Scientist: What is the target, and where does the nanobody sit on it?

Colleague: It is an RNA-binding S4 domain-containing protein from Sphingobacteriaceae. The site is a largely helical patch, with neighboring loops and a little strand, that mixes hydrophobic and acidic side chains. All structures and binding outcomes here are computed predictions, not measurements.

Scientist: The target sequence is: MQTFTLKGEFIQMIQLLKVMNWVEHGAMAQWVVEEGLVKYNGEVDLRKRLKVKVGDIVEFDGNKVKII

The starting nanobody is: EVQLVESGGGLVQPGGSLRLSCAASGFSISRVNSGWFRQAPGQEREFVALIGRGDGSTDYSDSAKGRFTISRDNAKNTVYLQMNSLKPEDTGVYFCAALYVRTGPGRGTPEFYWGQGTQVTVSS

Numbering runs sequentially along each chain, with no antibody scheme. Each trial mutates the best nanobody so far, the template. What does V101→A in CDR3 do?

Colleague: It is predicted to weaken binding greatly. Valine rests against target E35 and L37, and alanine probably leaves that space unfilled. The variant cannot be placed reliably, so its contacts are unknown.

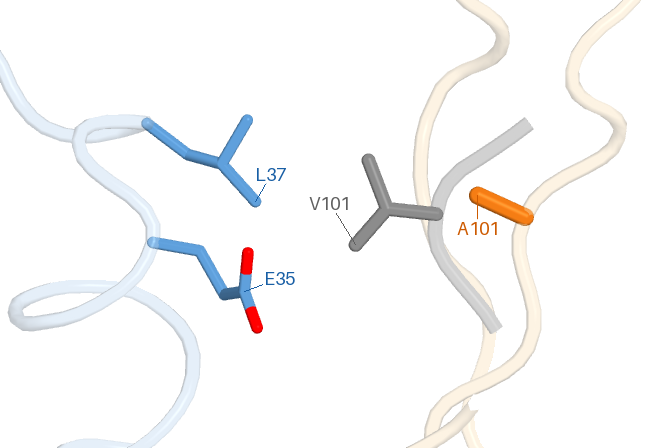
V101→A overlaid on the earlier pose beside target E35 and L37, with the old side chain gray, the new one orange and target residues blue. Each close-up shows one of several predicted models, with close polar atoms joined by dashes; some don't hold up in repeat predictions, and the text doesn't count them.

Scientist: What about R53→K with D59→T, both in CDR2?

Colleague: The pair is expected to hurt. R53 forms a salt bridge with target E35, while D59 only grazes target Q30. Lysine keeps the charge but lacks arginine's broad hydrogen-bonding tip. That may matter, though no dependable pose emerges and either mutation could be responsible.

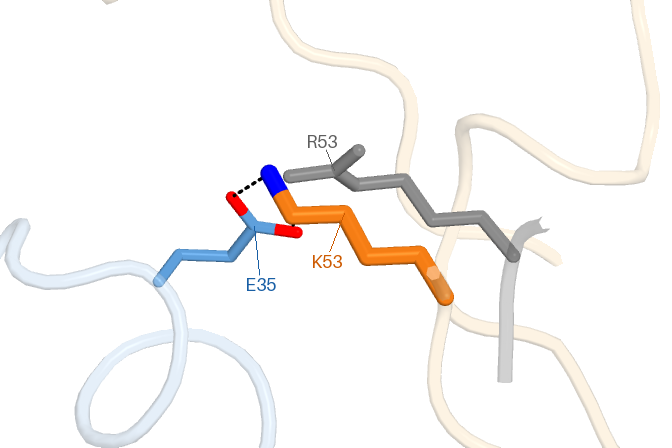
R53→K with target E35.

Scientist: And S34→M in CDR1 with F112→L in CDR3?

Colleague: That variant is predicted to bind much more weakly. The F112 ring lies across target V23, E24, M28 and V32, whereas S34 just brushes target W31. Leucine may cover too little, or methionine may crowd its surroundings; the new arrangement is too uncertain to tell.

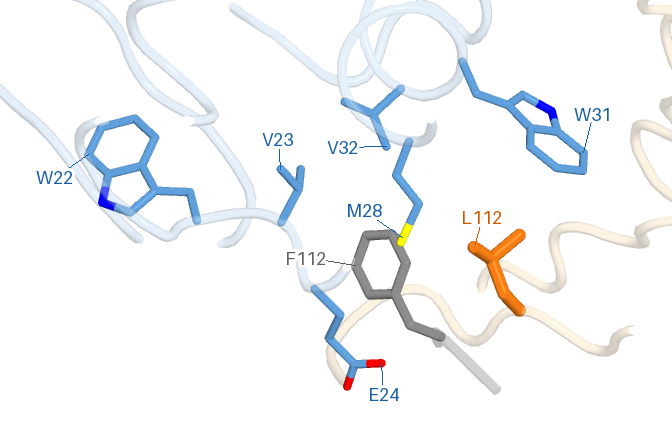
F112→L among target V23, E24, M28, W31 and V32.

Scientist: How do N33→W in CDR1 and A98→F in CDR3 fare?

Colleague: They are expected to hurt badly. N33 sits against target W31 and hydrogen-bonds to target E35, and A98 lightly touches the same tryptophan. There may be no room for large rings here, although there is no trustworthy pose to check.

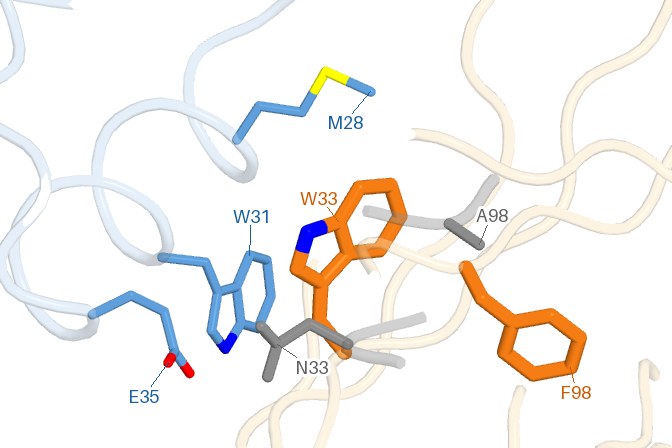
N33→W and A98→F near target M28, W31 and E35.

Scientist: What does R53→Y do alone?

Colleague: It is predicted to weaken binding. Tyrosine's placement is unresolved, but a neutral ring cannot replace the salt bridge to target E35, which suggests that positive charge is useful here.

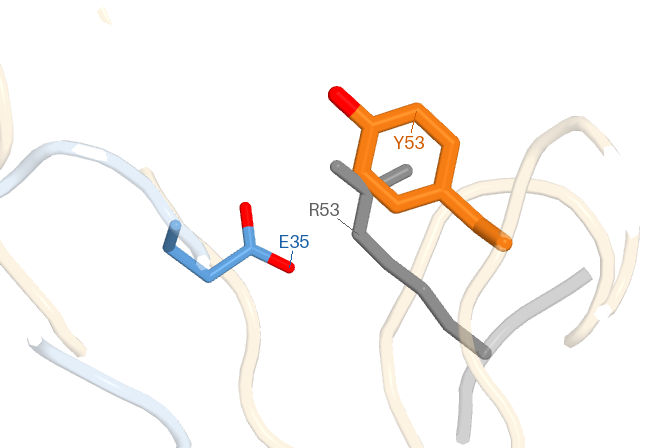
R53→Y beside target E35.

Scientist: Suppose CDR3 takes A98→G and L99→N.

Colleague: Much weaker binding is predicted. L99 supplies hydrophobic contact with target W31 and V32, a surface poorly suited to polar asparagine, and glycine may loosen the loop. Both explanations are inferences, since the variant has no settled pose.

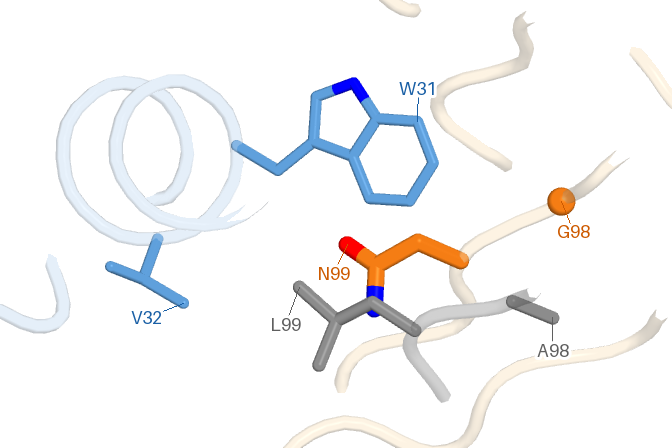
L99→N and A98→G with target W31 and V32.

Scientist: What about G54→R in CDR2?

Colleague: This is expected to help, and the variant becomes the template. Glycine has no consistent contact with the target, while arginine just reaches target E34. Attraction to that acidic area is plausible, but so light a touch does not fully explain the gain.

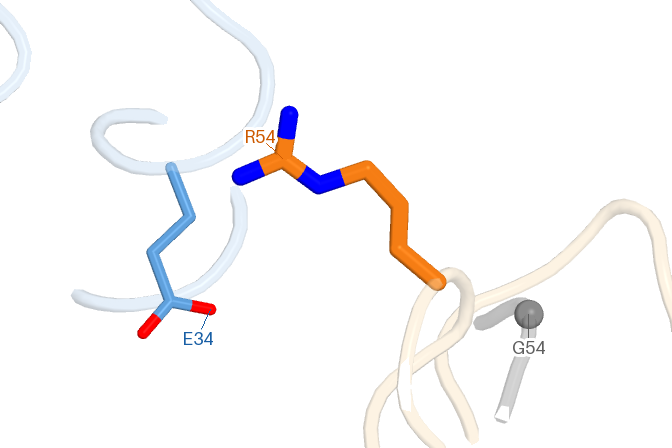
G54→R near target E34, with the old binder overlaid on the new pose.

Scientist: How does N33→Q with F112→M compare with that template?

Colleague: It is predicted to bind far more weakly. Glutamine's extra length could misalign the hydrogen bond to target E35, and flexible methionine lacks the flat face that F112 offers target E24, M28 and V32. The new contacts cannot be assigned with confidence.

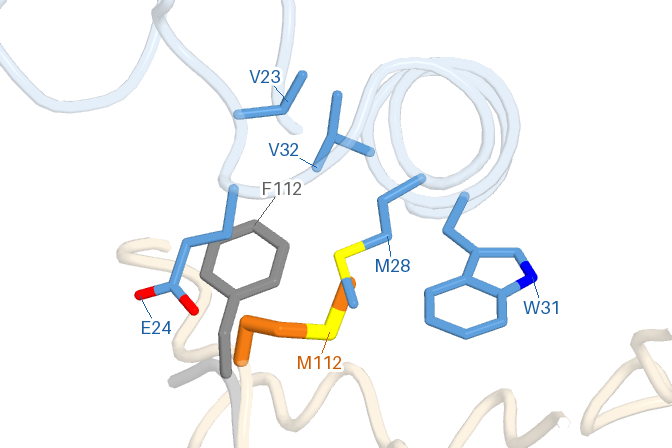
F112→M overlaid on the earlier pose, near target V23, E24, M28, W31 and V32.

Scientist: And N33→P with S34→M, side by side in CDR1?

Colleague: Together they are expected to hurt severely. Proline cannot donate asparagine's hydrogen bond to target E35 and may reshape the backbone beside target W31. Methionine adds bulk nearby, but its share is unknown, as is the variant's position on the target.

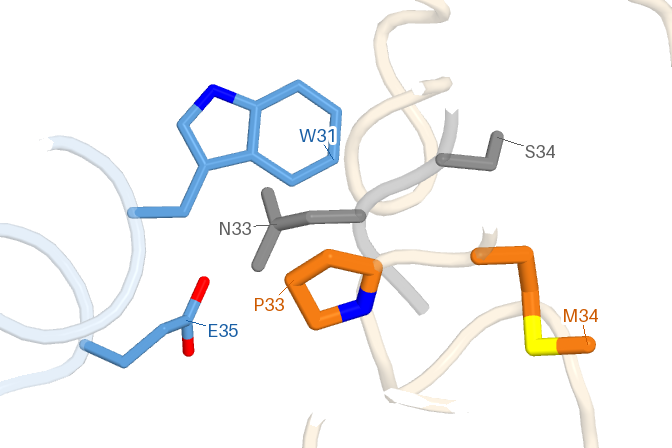
N33→P and S34→M beside target W31 and E35.

Scientist: What happens with N33→Y and, in CDR3, P110→V?

Colleague: Predicted binding weakens sharply. P110 nestles against target L37, F60 and D61, and its ring may hold the loop in shape. Valine gives up that constraint, while tyrosine may crowd target W31. No reliable pose is available to support either idea.

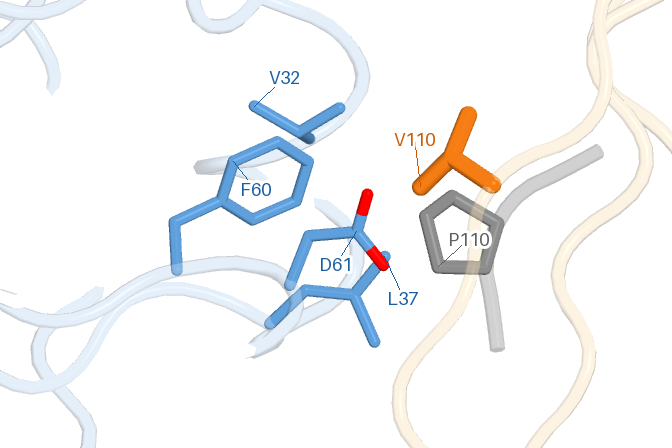
P110→V with target V32, L37, F60 and D61.

Scientist: What about P105→G and G108→R, both in CDR3?

Colleague: They are predicted to strengthen binding, and both join G54→R in the template. G108 only skims target L37. Arginine packs against that leucine, forms a salt bridge with target E35 and hydrogen-bonds to its backbone. A long carbon stem with a charged tip seems well matched to this spot. Position 105 makes no steady contact either way, but could alter loop flexibility, so the credit belongs to the pair.

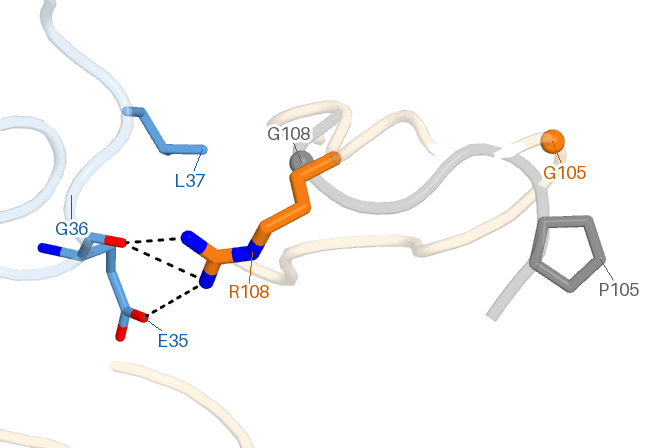
G108→R and P105→G with target E35, G36 and L37.

Scientist: From there, what do R108→I and F112→Y do?

Colleague: They are expected to hurt. Isoleucine keeps the contact with target L37 but loses the polar bonds to target E35. Tyrosine still meets target E24 and M28, but no longer target V32, perhaps because its hydroxyl shifts the ring. Elsewhere, binder R53 gains packing against target E35, and binder W114 loses it against target H25.

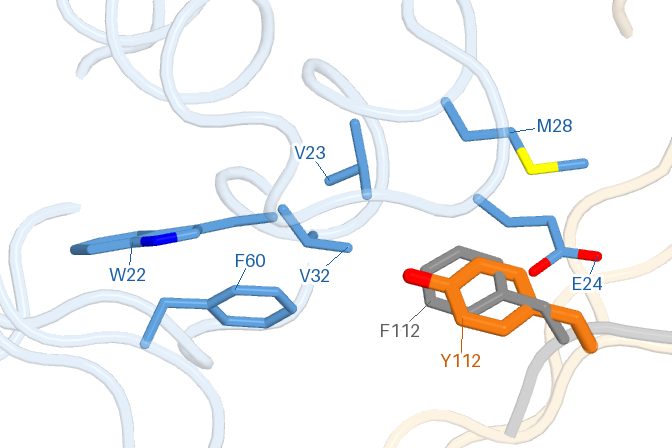
F112→Y among target V23, E24, M28, V32 and F60.

Scientist: And the binder's own V32→A in CDR1, with G104→T in CDR3?

Colleague: Predicted binding is essentially unchanged, so the template stays. Neither position engages the target consistently, before or after. Binder R53 picks up packing against target E35, with no evident benefit.

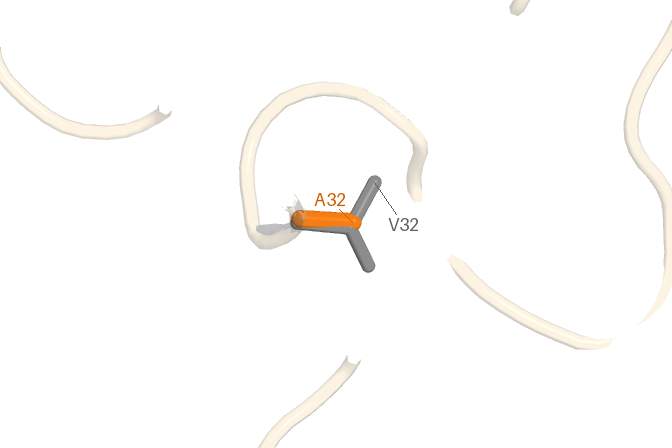
Binder V32→A, with no target residue close enough to draw.

Scientist: How about N33→S with A98→M?

Colleague: This variant is predicted to bind more weakly. Serine hydrogen-bonds to target W31 and E35 but lacks asparagine's packing, and methionine, like alanine, hardly meets that tryptophan. The framework shifts too: binder F37 trades target H25 and M28 for W31, and binder R45 swaps its backbone hydrogen bond to target H25 for packing. Binder D59 also approaches the like-charged target E34. The cost may therefore be spread across the interface.

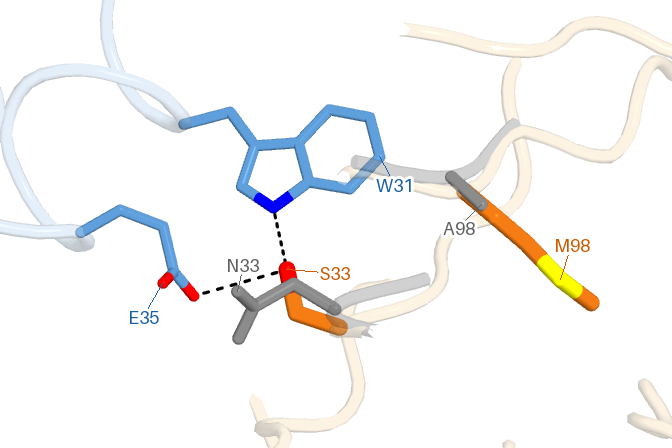
N33→S and A98→M near target W31 and E35, with the old binder overlaid on the new pose.

Scientist: What does L50→Y in CDR2 do?

Colleague: It is expected to hurt. Leucine lies against target Q30 and W31. Tyrosine keeps the tryptophan contact and hydrogen-bonds to target E34, while binder F37 also reaches target W31, but the packing on target Q30 goes. The new hydrogen bond apparently does not make up for leucine's fit.

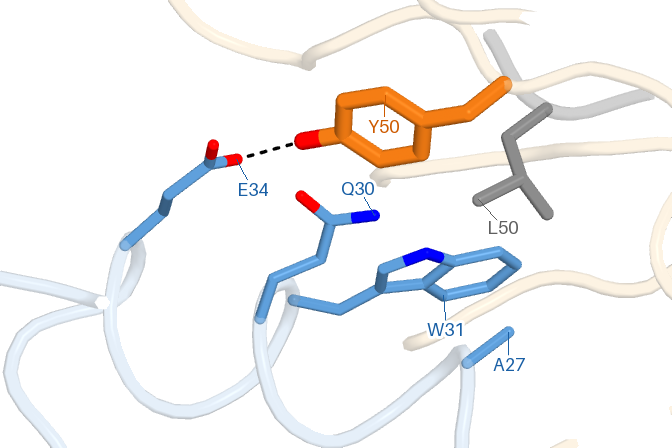
L50→Y with target A27, Q30, W31 and E34.

Scientist: And L50→A combined with F112→L?

Colleague: Far weaker binding is predicted. Alanine loses target Q30 and scarcely reaches target W31, while leucine at 112 retains only target M28. Binder A97 gains contact with target W31, but binder F47, P110 and W114 lose their links to target A27, D61 and E24, respectively. Shrinking both side chains seems to loosen the wider interface.

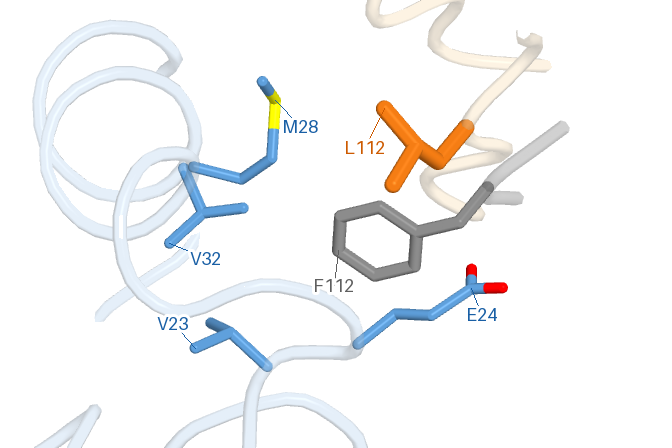
F112→L beside target V23, E24, M28 and V32.

Scientist: What about F112→V by itself?

Colleague: It is predicted to weaken binding greatly. Valine holds on to target M28 but loses target E24 and V32, and binder L99 also parts from target V32. This trial isolates position 112, suggesting that the phenyl ring both spans the patch and supports neighboring packing.

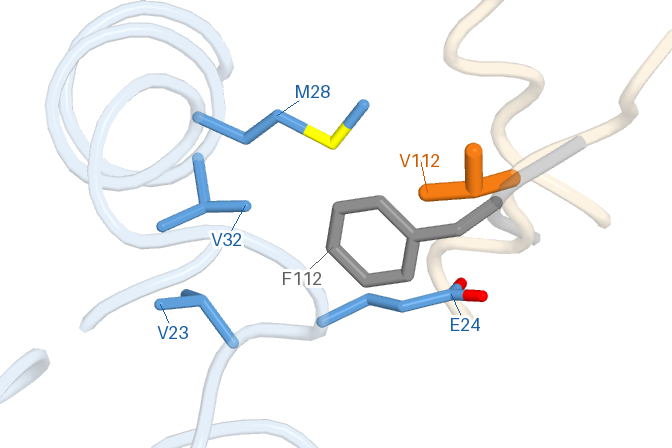
F112→V beside target V23, E24, M28 and V32.

Scientist: How do R53→N and R108→P fare?

Colleague: They are expected to hurt. Both positions lose their salt bridges to target E35. Asparagine offers a neutral hydrogen bond instead, while proline loses the backbone bond too and only brushes target L37. Binder L50 gains target A27, and binder W114 slips off target H25. Poorer charge pairing is a likely cause, though the mutations' effects cannot be separated.

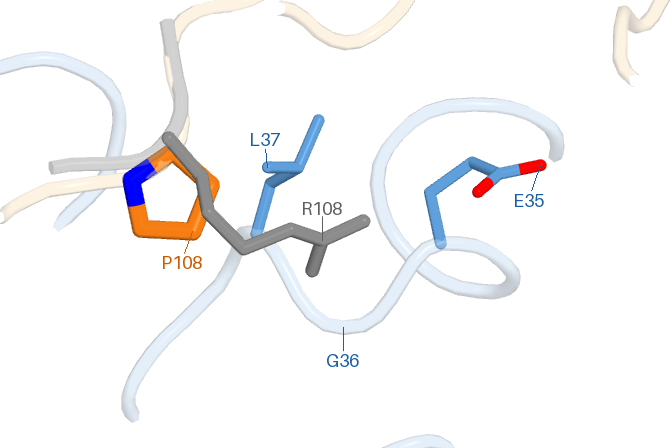
R108→P with target E35, G36 and L37.

Scientist: And N33→L with P110→Y?

Colleague: That variant is predicted to bind much more weakly. Leucine is near asparagine's size but cannot hydrogen-bond to target E35, and tyrosine may be too bulky for proline's place against target L37, F60 and D61. Without a credible pose, this remains conjecture.

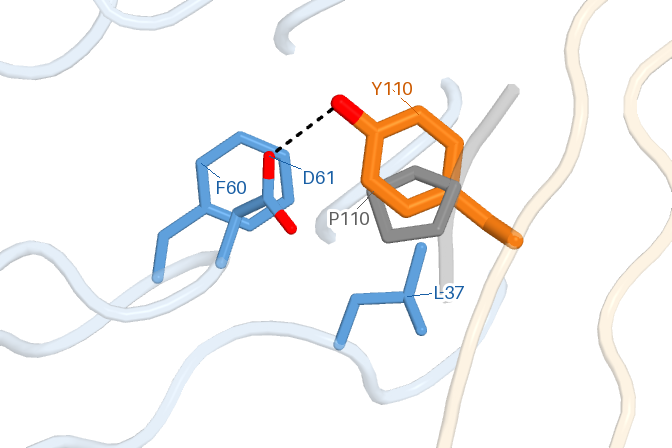
P110→Y near target L37, F60 and D61.

Scientist: Which design ranks best overall?

Colleague: The template carrying G54→R, P105→G and G108→R. It is predicted to bind much more tightly than the start, with moderate confidence in its modeled interface. Its sequence is: EVQLVESGGGLVQPGGSLRLSCAASGFSISRVNSGWFRQAPGQEREFVALIGRRDGSTDYSDSAKGRFTISRDNAKNTVYLQMNSLKPEDTGVYFCAALYVRTGGGRRTPEFYWGQGTQVTVSS

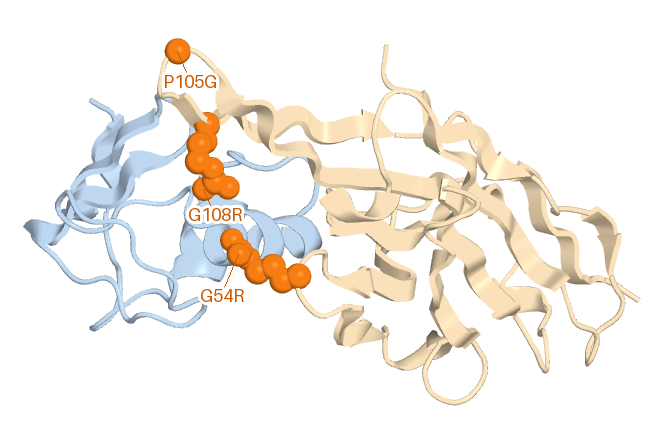
The whole final complex, with the target pale blue, the binder pale orange and side chains that differ from the start as orange spheres.

Scientist: So what does this target want from a binder?

Colleague: The predictions favor closely fitted hydrophobic side chains over the helix: phenylalanine at binder 112 against target M28 and V32, and leucines at 50 and 99 against target W31. Binder V101 and P110 extend the packing toward target L37 and F60, while framework F37, R45, F47 and W114 cover the stretch from target E24 to M28.

They also favor hydrogen-bond donors and positive charge along the acidic edge, with binder N33, R53 and R108 engaging target E35, and binder R54 near target E34.

They disfavor shrinking binder 101 or 112 and putting tyrosine at 50 or 53. Replacing binder N33, L99, R108 or P110, or enlarging A98, also looks unfavorable, though that evidence comes only from paired mutations. The favored pattern keeps the hydrophobic fit intact and places arginines where small loop residues face the target's acidic side chains.